# Side-chain replacements in a minibinder against a Parcubacteria plasmid stabilization protein

## The starting design

The starting design was an 88-residue helical minibinder that lay against its target, a plasmid stabilization protein from the Parcubacteria group, through its first and third helices. All structures were computer-generated, and the effects on binding were predicted from those models rather than measured.

Target sequence: MRRLLTTPRFDRRLETFLKRHPELTATVHRAMTVLTGERYPANFRTHKLGGILKGCLGASISFEYRIVFVLSPGTICFIDIGTHDEVYR

Starting binder sequence: EEEEEEEEEEEEEEEEEEEEFKREARRFLIQYMFWVGKKLKGNPKALKELKEKAKEFLEAIEKIKGPVKVFKKFLRLQRKMNEFLEKQ

Modelled complex:
Amino acid sequence: MRRLLTTPRFDRRLETFLKRHPELTATVHRAMTVLTGERYPANFRTHKLGGILKGCLGASISFEYRIVFVLSPGTICFIDIGTHDEVYR
Amino acid sequence: EEEEEEEEEEEEEEEEEEEEFKREARRFLIQYMFWVGKKLKGNPKALKELKEKAKEFLEAIEKIKGPVKVFKKFLRLQRKMNEFLEKQ
């Protein structure tokens, strides 16, 4: 289990995302809890990100949508959520 | 709005889906609170306070209607547990 943190950006992006996609609410919650618990099922496809997101990890919560986070010892910090194109901006 | 206090007669399908989500959120909060409690081992005053807050957190989730609102409350409660740990 890690300490679960979020950034103010993530909080705002998540609220917008869930309003647009209320059907994904349970999916996003499960993805966050699984990642916090240090389990990485193959279907999340966690991978390192590059460019302006270097140092971050991305996980697929669906074909179109990604969640972006940073790992530190004992801590996970969620930074962004959205489409592949949205999270690179 | 007496129906909002009880789960007596809402739309059956929507109620079941929301209850399942609440169950998952509660399960994770309990696991997280247990993890925080291990970090407080040897501090009985902090452990007692955590136990009281845990009861309040779980009761708060039960009262929320709507999956998005449940999710937002979950994150707020998670943040409060982190702040509690930092103060100890």
């Amino acid at each position: 289990m890690r300490r679960l943190l979020t950034t103010p950006r993530f909080d705002r992006r998540l609220e917008t995302f869930l309003k647009r996609h209320p059907e994904l609410t349970a999916t996003v919650h499960r993805a966050m809890t699984v990642l916090t618990g240090e389990r990485y099922p193959a279907n999340f496809r966690t991978h390192k990100l590059g460019g302006i997101l270097k140092g971050c990890l991305g996980a697929s919560i669906s074909f179109e949508y990604r969640i972006v986070f940073v790992l530190s010892p004992g801590t996970i910090c969620f930074i962004d959520i959205g489409t592949h194109d949205e999270v690179y901006r | 709005e007496e129906e909002e206090e009880e789960e007596e007669e809402e739309e059956e399908e929507e109620e079941e889906e929301e209850e399942e989500f609440k169950r998952e959120a509660r399960r994770f909060l309990i696991q997280y609170m247990f993890w925080v409690g291990k970090k407080l081992k040897g501090n009985p005053k902090a452990l007692k306070e955590l136990k009281e807050k845990a009861k309040e957190f779980l009761e708060a989730i039960e009262k929320i209607k709507g999956p998005v609102k449940v999710f937002k409350k979950f994150l707020r409660l998670q943040r409060k547990m982190n702040e509690f740990l930092e103060k100890q």

On binder helix 1, F21 rested against target T25, A26 and H29, and F28 against target M1, L4, T33 and T36. Binder Y32 and W35 lay along the target's N-terminal segment, hydrogen-bonding to the backbone of L4 and M1, respectively.

On binder helix 3, F71 sat among target L14, L18, T25, V28, H29 and M32, flanked by binder P67, V68 and F74. Binder Q78 touched target L4, and N82 hydrogen-bonded to that residue's backbone. Salt bridges joined binder K72 to target E15 and binder E86 to target R3. All replacements below were made in the binder.

## Helix 3 and the target's helical face

Carrying F21H, F71L and E86I, the modelled complex appeared far less stable than that of the starting design. No reliable binding arrangement emerged. The replacements put a polar ring beside target A26, shrank the side chain reaching target L14 and M32, and removed the charge paired with target R3. Their separate effects could not be distinguished.

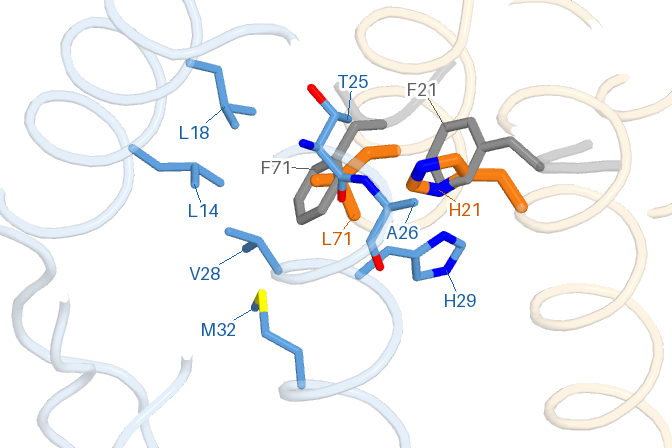
F71L and F21H near target L14, T25, A26, H29 and M32, with old side chains in gray, new ones in orange and target residues in blue. These views use one predicted model apiece and draw its polar contacts as dashes; the discussion ignores those that don't recur across predictions.

Predicted binding by the L75I mutant trailed far behind that of the best design so far. L75 had only grazed target L14 and M32, yet the mutant could not be placed with confidence. Isoleucine is equally hydrophobic but branches closer to the backbone, so shape may have mattered here.

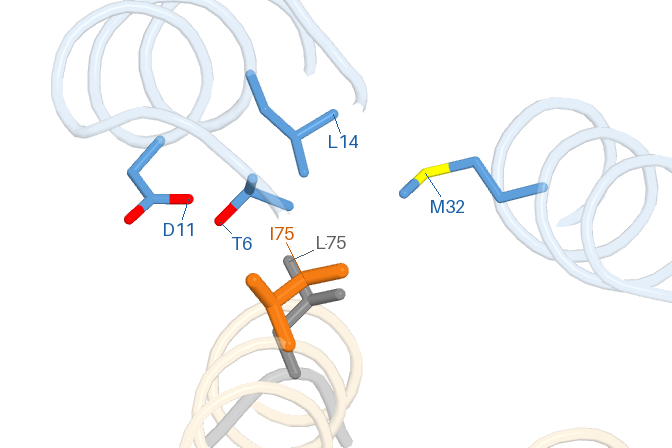
L75I with target T6, D11, L14 and M32.

The L75Y mutant probably bound much less strongly than the best design so far. Its position on the target was uncertain. A rigid ring tipped with a hydroxyl may have fitted poorly where leucine had lightly met target L14 and M32.

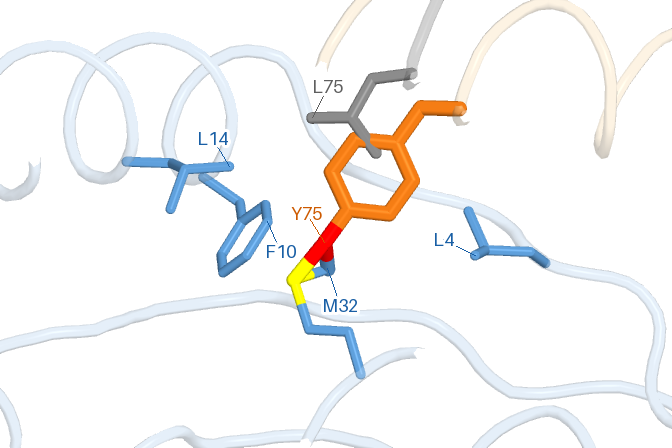
L75Y with target L4, F10, L14 and M32.

The binder carrying F71H was predicted to underperform the best design so far by a wide margin. It had no well-defined placement. Histidine is smaller and more polar than phenylalanine, and plausibly a poor partner for the largely nonpolar patch around target L14, L18, V28 and M32.

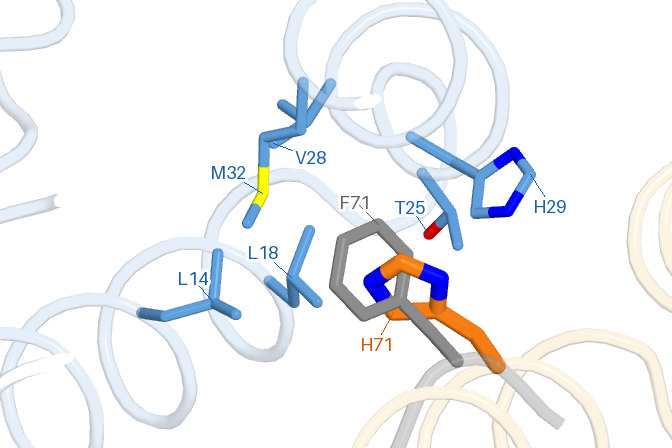
F71H overlaid on the earlier design's pose, with target L14, L18, V28, H29 and M32.

For L75F versus the best design so far, the prediction was much weaker binding. The docking was again unresolved, so tyrosine's hydroxyl was unlikely to be the whole problem. The three replacements together suggested a need for leucine's particular shape, although its slight contacts did not explain such sensitivity.

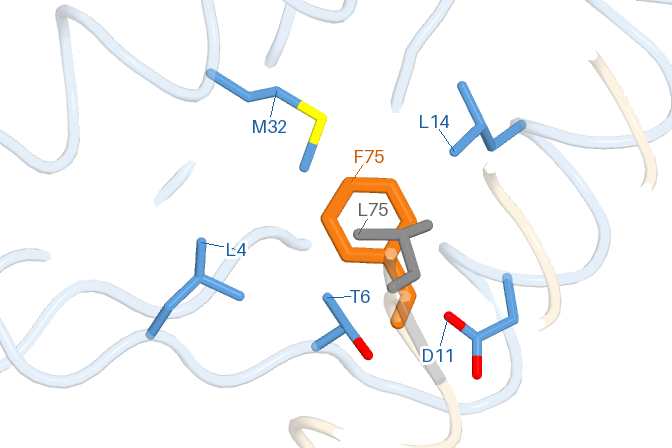
L75F with target L4, T6, D11, L14 and M32.

In the model, E24N, K72N and N82L together left the binder far worse at binding the target. No dependable complex resulted. E24 had only brushed target H29, but K72N removed the charge facing target E15, and N82L removed an amide suited to bonding with the backbone of target L4. Any of these could have contributed.

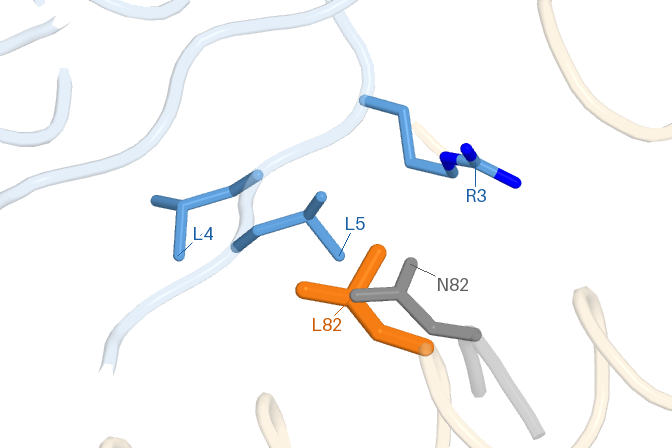
N82L with target R3, L4 and L5.

## Aromatic contacts along both helices

With Y32W, the predicted complex appeared much less stable than that of the best design so far. The model gave no trustworthy orientation. Tyrosine had lain against target M1 and R3 while hydrogen-bonding to the L4 backbone, and the bulkier tryptophan, lacking a hydroxyl, probably could not reproduce that geometry.

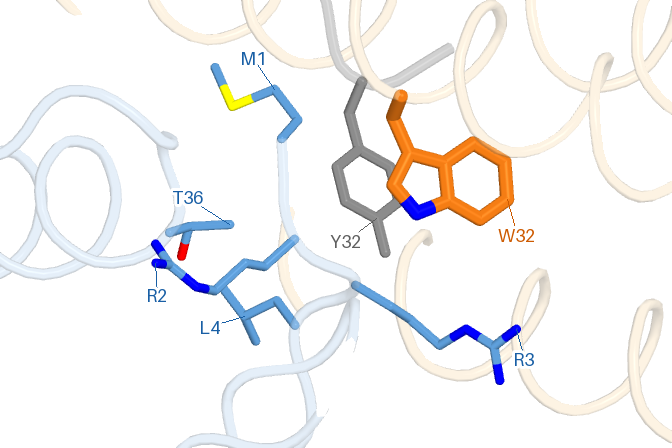
Y32W with target M1, R2, R3, L4 and T36.

Computed binding by the F28Y, F71S and N82I mutant fell far short of the best design so far. Its placement remained unsettled. The replacements added a hydroxyl near target M1 and L4, stripped the ring from position 71 and removed the hydrogen-bonding side chain at 82, altering several parts of the interface at once.

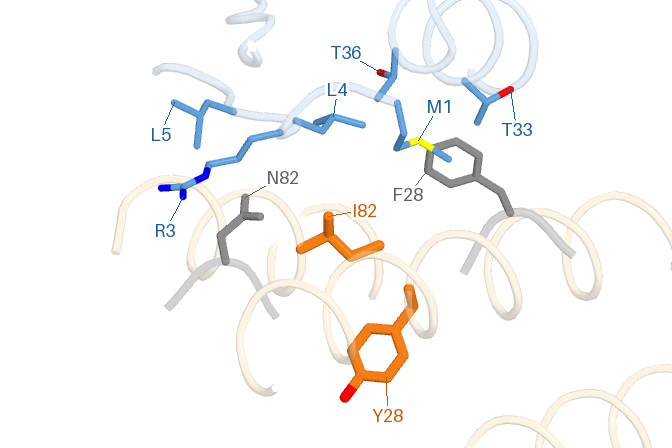
F28Y and N82I overlaid on the earlier design's pose, with target M1, R3, L4, L5, T33 and T36.

The mutant combining F21V, F28P and F71W was expected to bind far less strongly. No convincing complex was obtained. Valine offered less surface to target T25, A26 and H29, proline could have distorted helix 1, and tryptophan demanded more room at 71. The result did not single out any one of them.

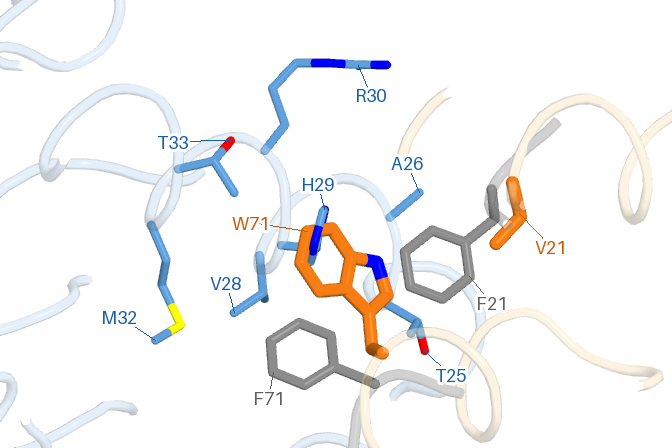
F71W and F21V overlaid on the earlier design's pose, with target T25, A26, V28, H29 and M32.

The binder carrying F21M roughly matched the best design so far in predicted binding. Methionine, long and flexible, preserved the contacts with target T25, A26 and H29. Binder E17 gained contact with target A26 and a hydrogen bond to its backbone, while binder E20 formed a salt bridge with target R30. These gains may have been offset elsewhere: binder F28 lost its contact with target L4, Y32 its hydrogen bond to L4, and P67 its contact with target T25. The replacement was not carried forward.

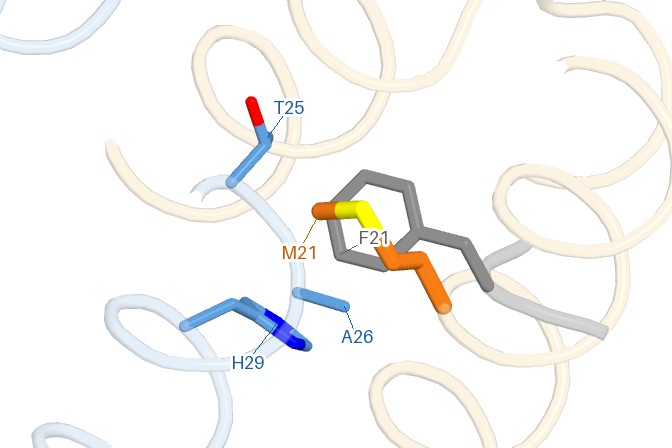
F21M with target T25, A26 and H29.

Set against the best design so far, F28T, P67H and F71H gave much weaker predicted binding. The mutant lacked a credible binding mode. F71H had been very unfavorable alone and may have sufficed here, leaving unknown the effects of a smaller residue at 28 and a histidine near target T25.

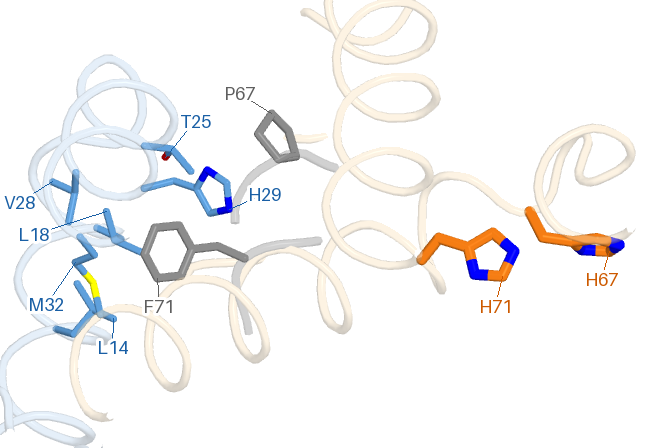
F71H and P67H overlaid on the earlier design's pose, with target L14, L18, T25, V28, H29 and M32.

In this model, W35F appeared to leave the binder much worse at binding the target. The complex could not be positioned reliably. Tryptophan had covered target M1, R2 and R3 and hydrogen-bonded to the M1 backbone. Phenylalanine is smaller and has no ring NH, differences that may have mattered in this sequence background.

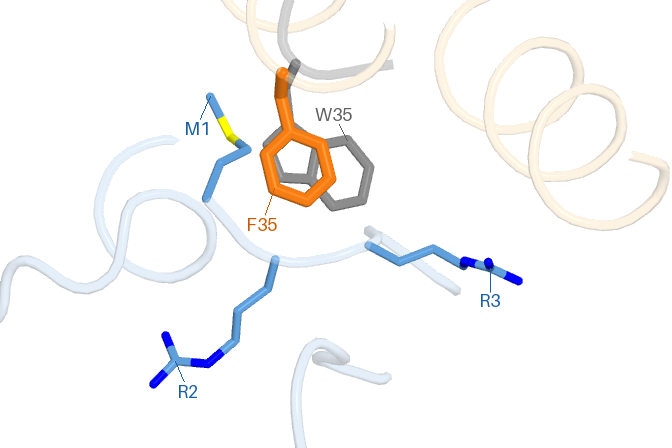
W35F overlaid on the earlier design's pose, with target M1, R2 and R3.

Carrying F28Q, F71E and F74Y, the computed complex looked far less stable than that of the best design so far. No clear arrangement was found. All three replacements made nonpolar contacts more polar. A charge facing target L14, L18 and V28 would be costly to bury, although F71E was not tested alone.

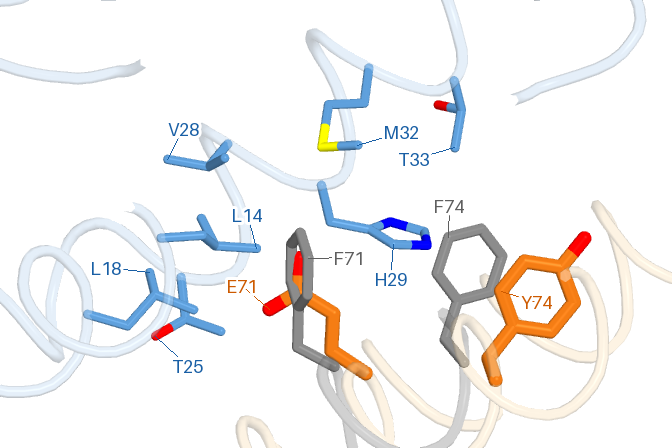
F71E and F74Y overlaid on the earlier design's pose, with target L14, L18, V28, H29, M32 and T33.

Modelled binding by the F28Y, Q31N and P67A mutant lagged far behind the best design so far. Its orientation was uncertain. Tyrosine brought a polar group toward target M1 and L4, asparagine shortened a side chain that had just reached target M1, and alanine offered less surface to target T25. Their contributions were not separable.

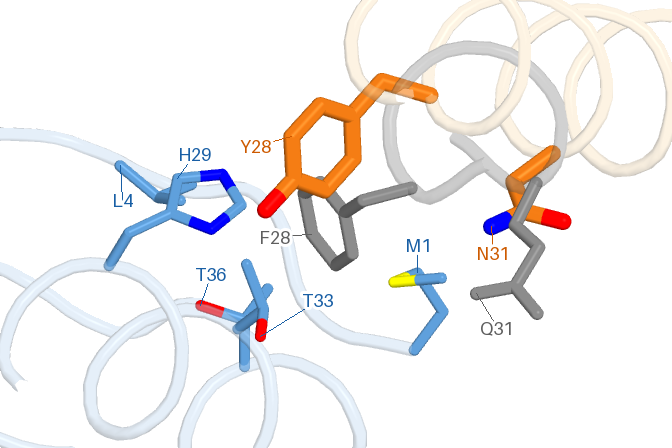
F28Y and Q31N overlaid on the earlier design's pose, with target M1, L4, H29, T33 and T36.

The E2S, F21L and W35F mutant probably bound much less strongly. It, too, lacked a dependable placement. E2 had made no consistent contact with the target, whereas the other replacements reduced the side chains facing target T25 and M1. W35F alone had already produced a comparable predicted loss in this background.

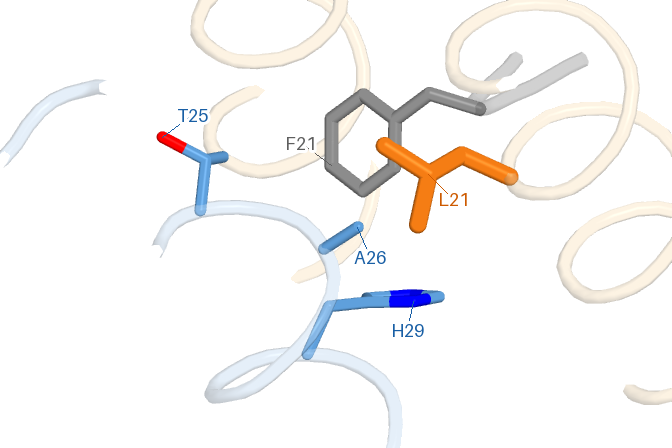
F21L with target T25, A26 and H29.

## Positions around the hydrophobic patch

The binder carrying Q31K was predicted to outperform the best design so far, which was still the starting sequence. Lysine only skimmed target M1, as glutamine had, but binder E24 gained a salt bridge with target R30. The effect may therefore have been indirect, as the local contact did not explain it. Q31K was carried forward.

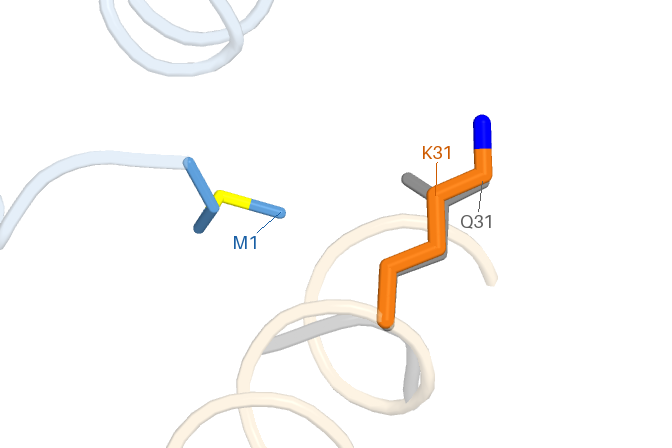
Q31K with target M1.

For P67K versus the best design so far, the prediction was much stronger binding. Lysine maintained the contact with target T25, while binder W35 lost its hydrogen bond to the backbone of target M1. These contacts did not account for the gain. Lysine favors a helix more than proline does and may have improved the local backbone of helix 3. P67K was retained alongside Q31K.

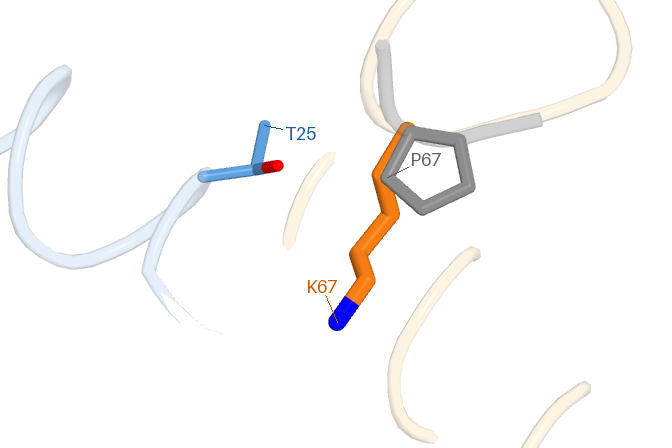
P67K with target T25.

In the model, A25V, W35F and F74W together left the binder better at binding the target than the best design so far. Binder V25 rested against target H29, which alanine had scarcely reached. F74 had also met H29, but the larger W74 extended to target L4, M32 and T33 as well. F35 kept the contacts with target M1, R2 and R3. Elsewhere, binder F28 and Y32 gained contact with target L4, and binder V68 with target P22.

Fuller hydrophobic packing was a plausible explanation, although no single replacement could be credited. W35F may have been tolerated here because the hydrogen bond from W35 had already disappeared. All three replacements were carried forward.

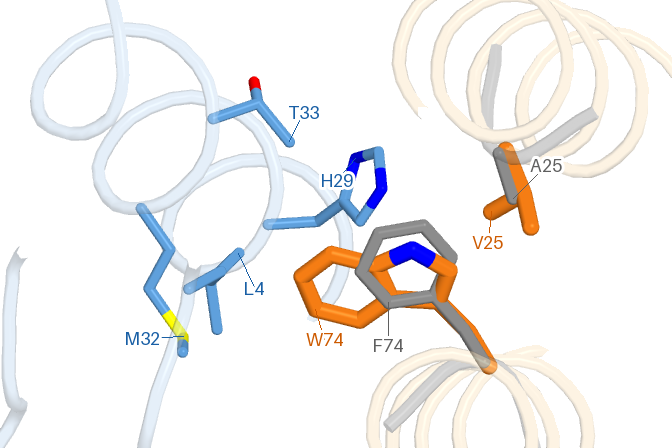
F74W and A25V with target L4, H29, M32 and T33.

With F21L added, the predicted complex appeared less stable than that of the best design so far. Leucine still touched target A26 and H29 but no longer reached T25, and new contacts from binder N82 to target R3 and L5 apparently did not compensate. Because methionine had kept the T25 contact without a predicted penalty in the starting design, reach may have mattered more than aromaticity. F21 was kept.

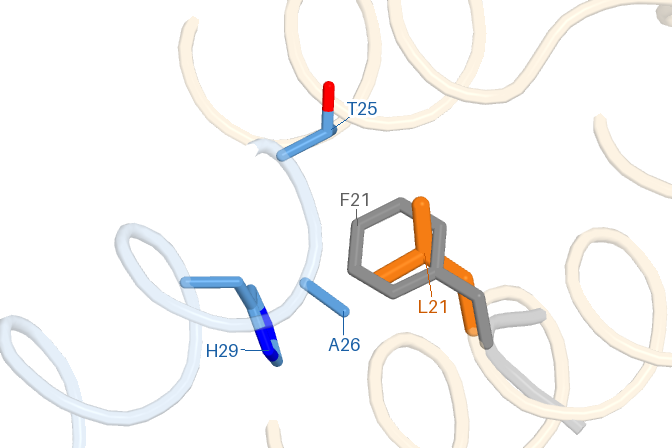
F21L with target T25, A26 and H29.

## The complete interface

The best design overall carried A25V, Q31K, W35F, P67K and F74W. It was predicted to bind far better than the starting design, and its interface was modelled with confidence.

Final binder sequence: EEEEEEEEEEEEEEEEEEEEFKREVRRFLIKYMFFVGKKLKGNPKALKELKEKAKEFLEAIEKIKGKVKVFKKWLRLQRKMNEFLEKQ

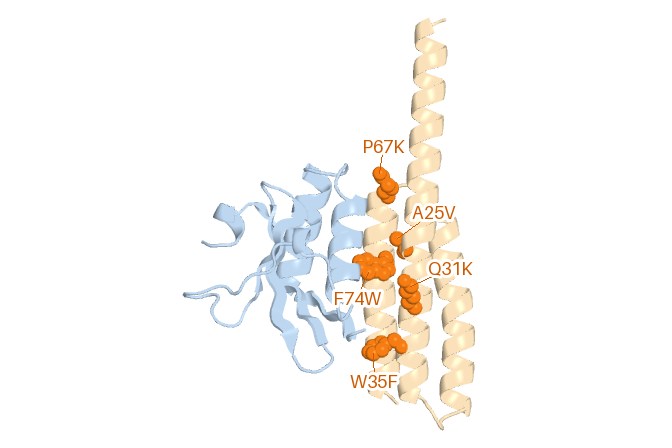
The whole final complex, with the target in pale blue, the binder in pale orange and side chains that differ from the start as orange spheres.

The predictions favored large nonpolar side chains across the target's helical face. Binder F71 filled the patch around target L14, L18, V28 and M32, with V68 beside it and W74 spanning target L4, H29, M32 and T33. Binder V25 added contact with target H29. Position 21 appeared to need a side chain reaching target T25, A26 and H29, such as phenylalanine or methionine.

Along the target's N-terminal segment, the favored design used aromatic rings at binder 28, 32 and 35, with Y32 and N82 hydrogen-bonding to the backbone of target L4. Around the edges, binder E24, R79 and E86 formed salt bridges with target R30, D11 and R3, respectively. Lysine was preferred to glutamine at 31 and strongly preferred to proline at 67.

The predictions argued against histidine at 71, tryptophan at 32, leucine at 21, and isoleucine, phenylalanine or tyrosine in place of L75. Replacements of F28, and others at F71, occurred only in unfavorable combinations, making phenylalanine the cautious choice at both. Phenylalanine at 35 was disfavored in the starting design and was supported only in the company of the other retained replacements.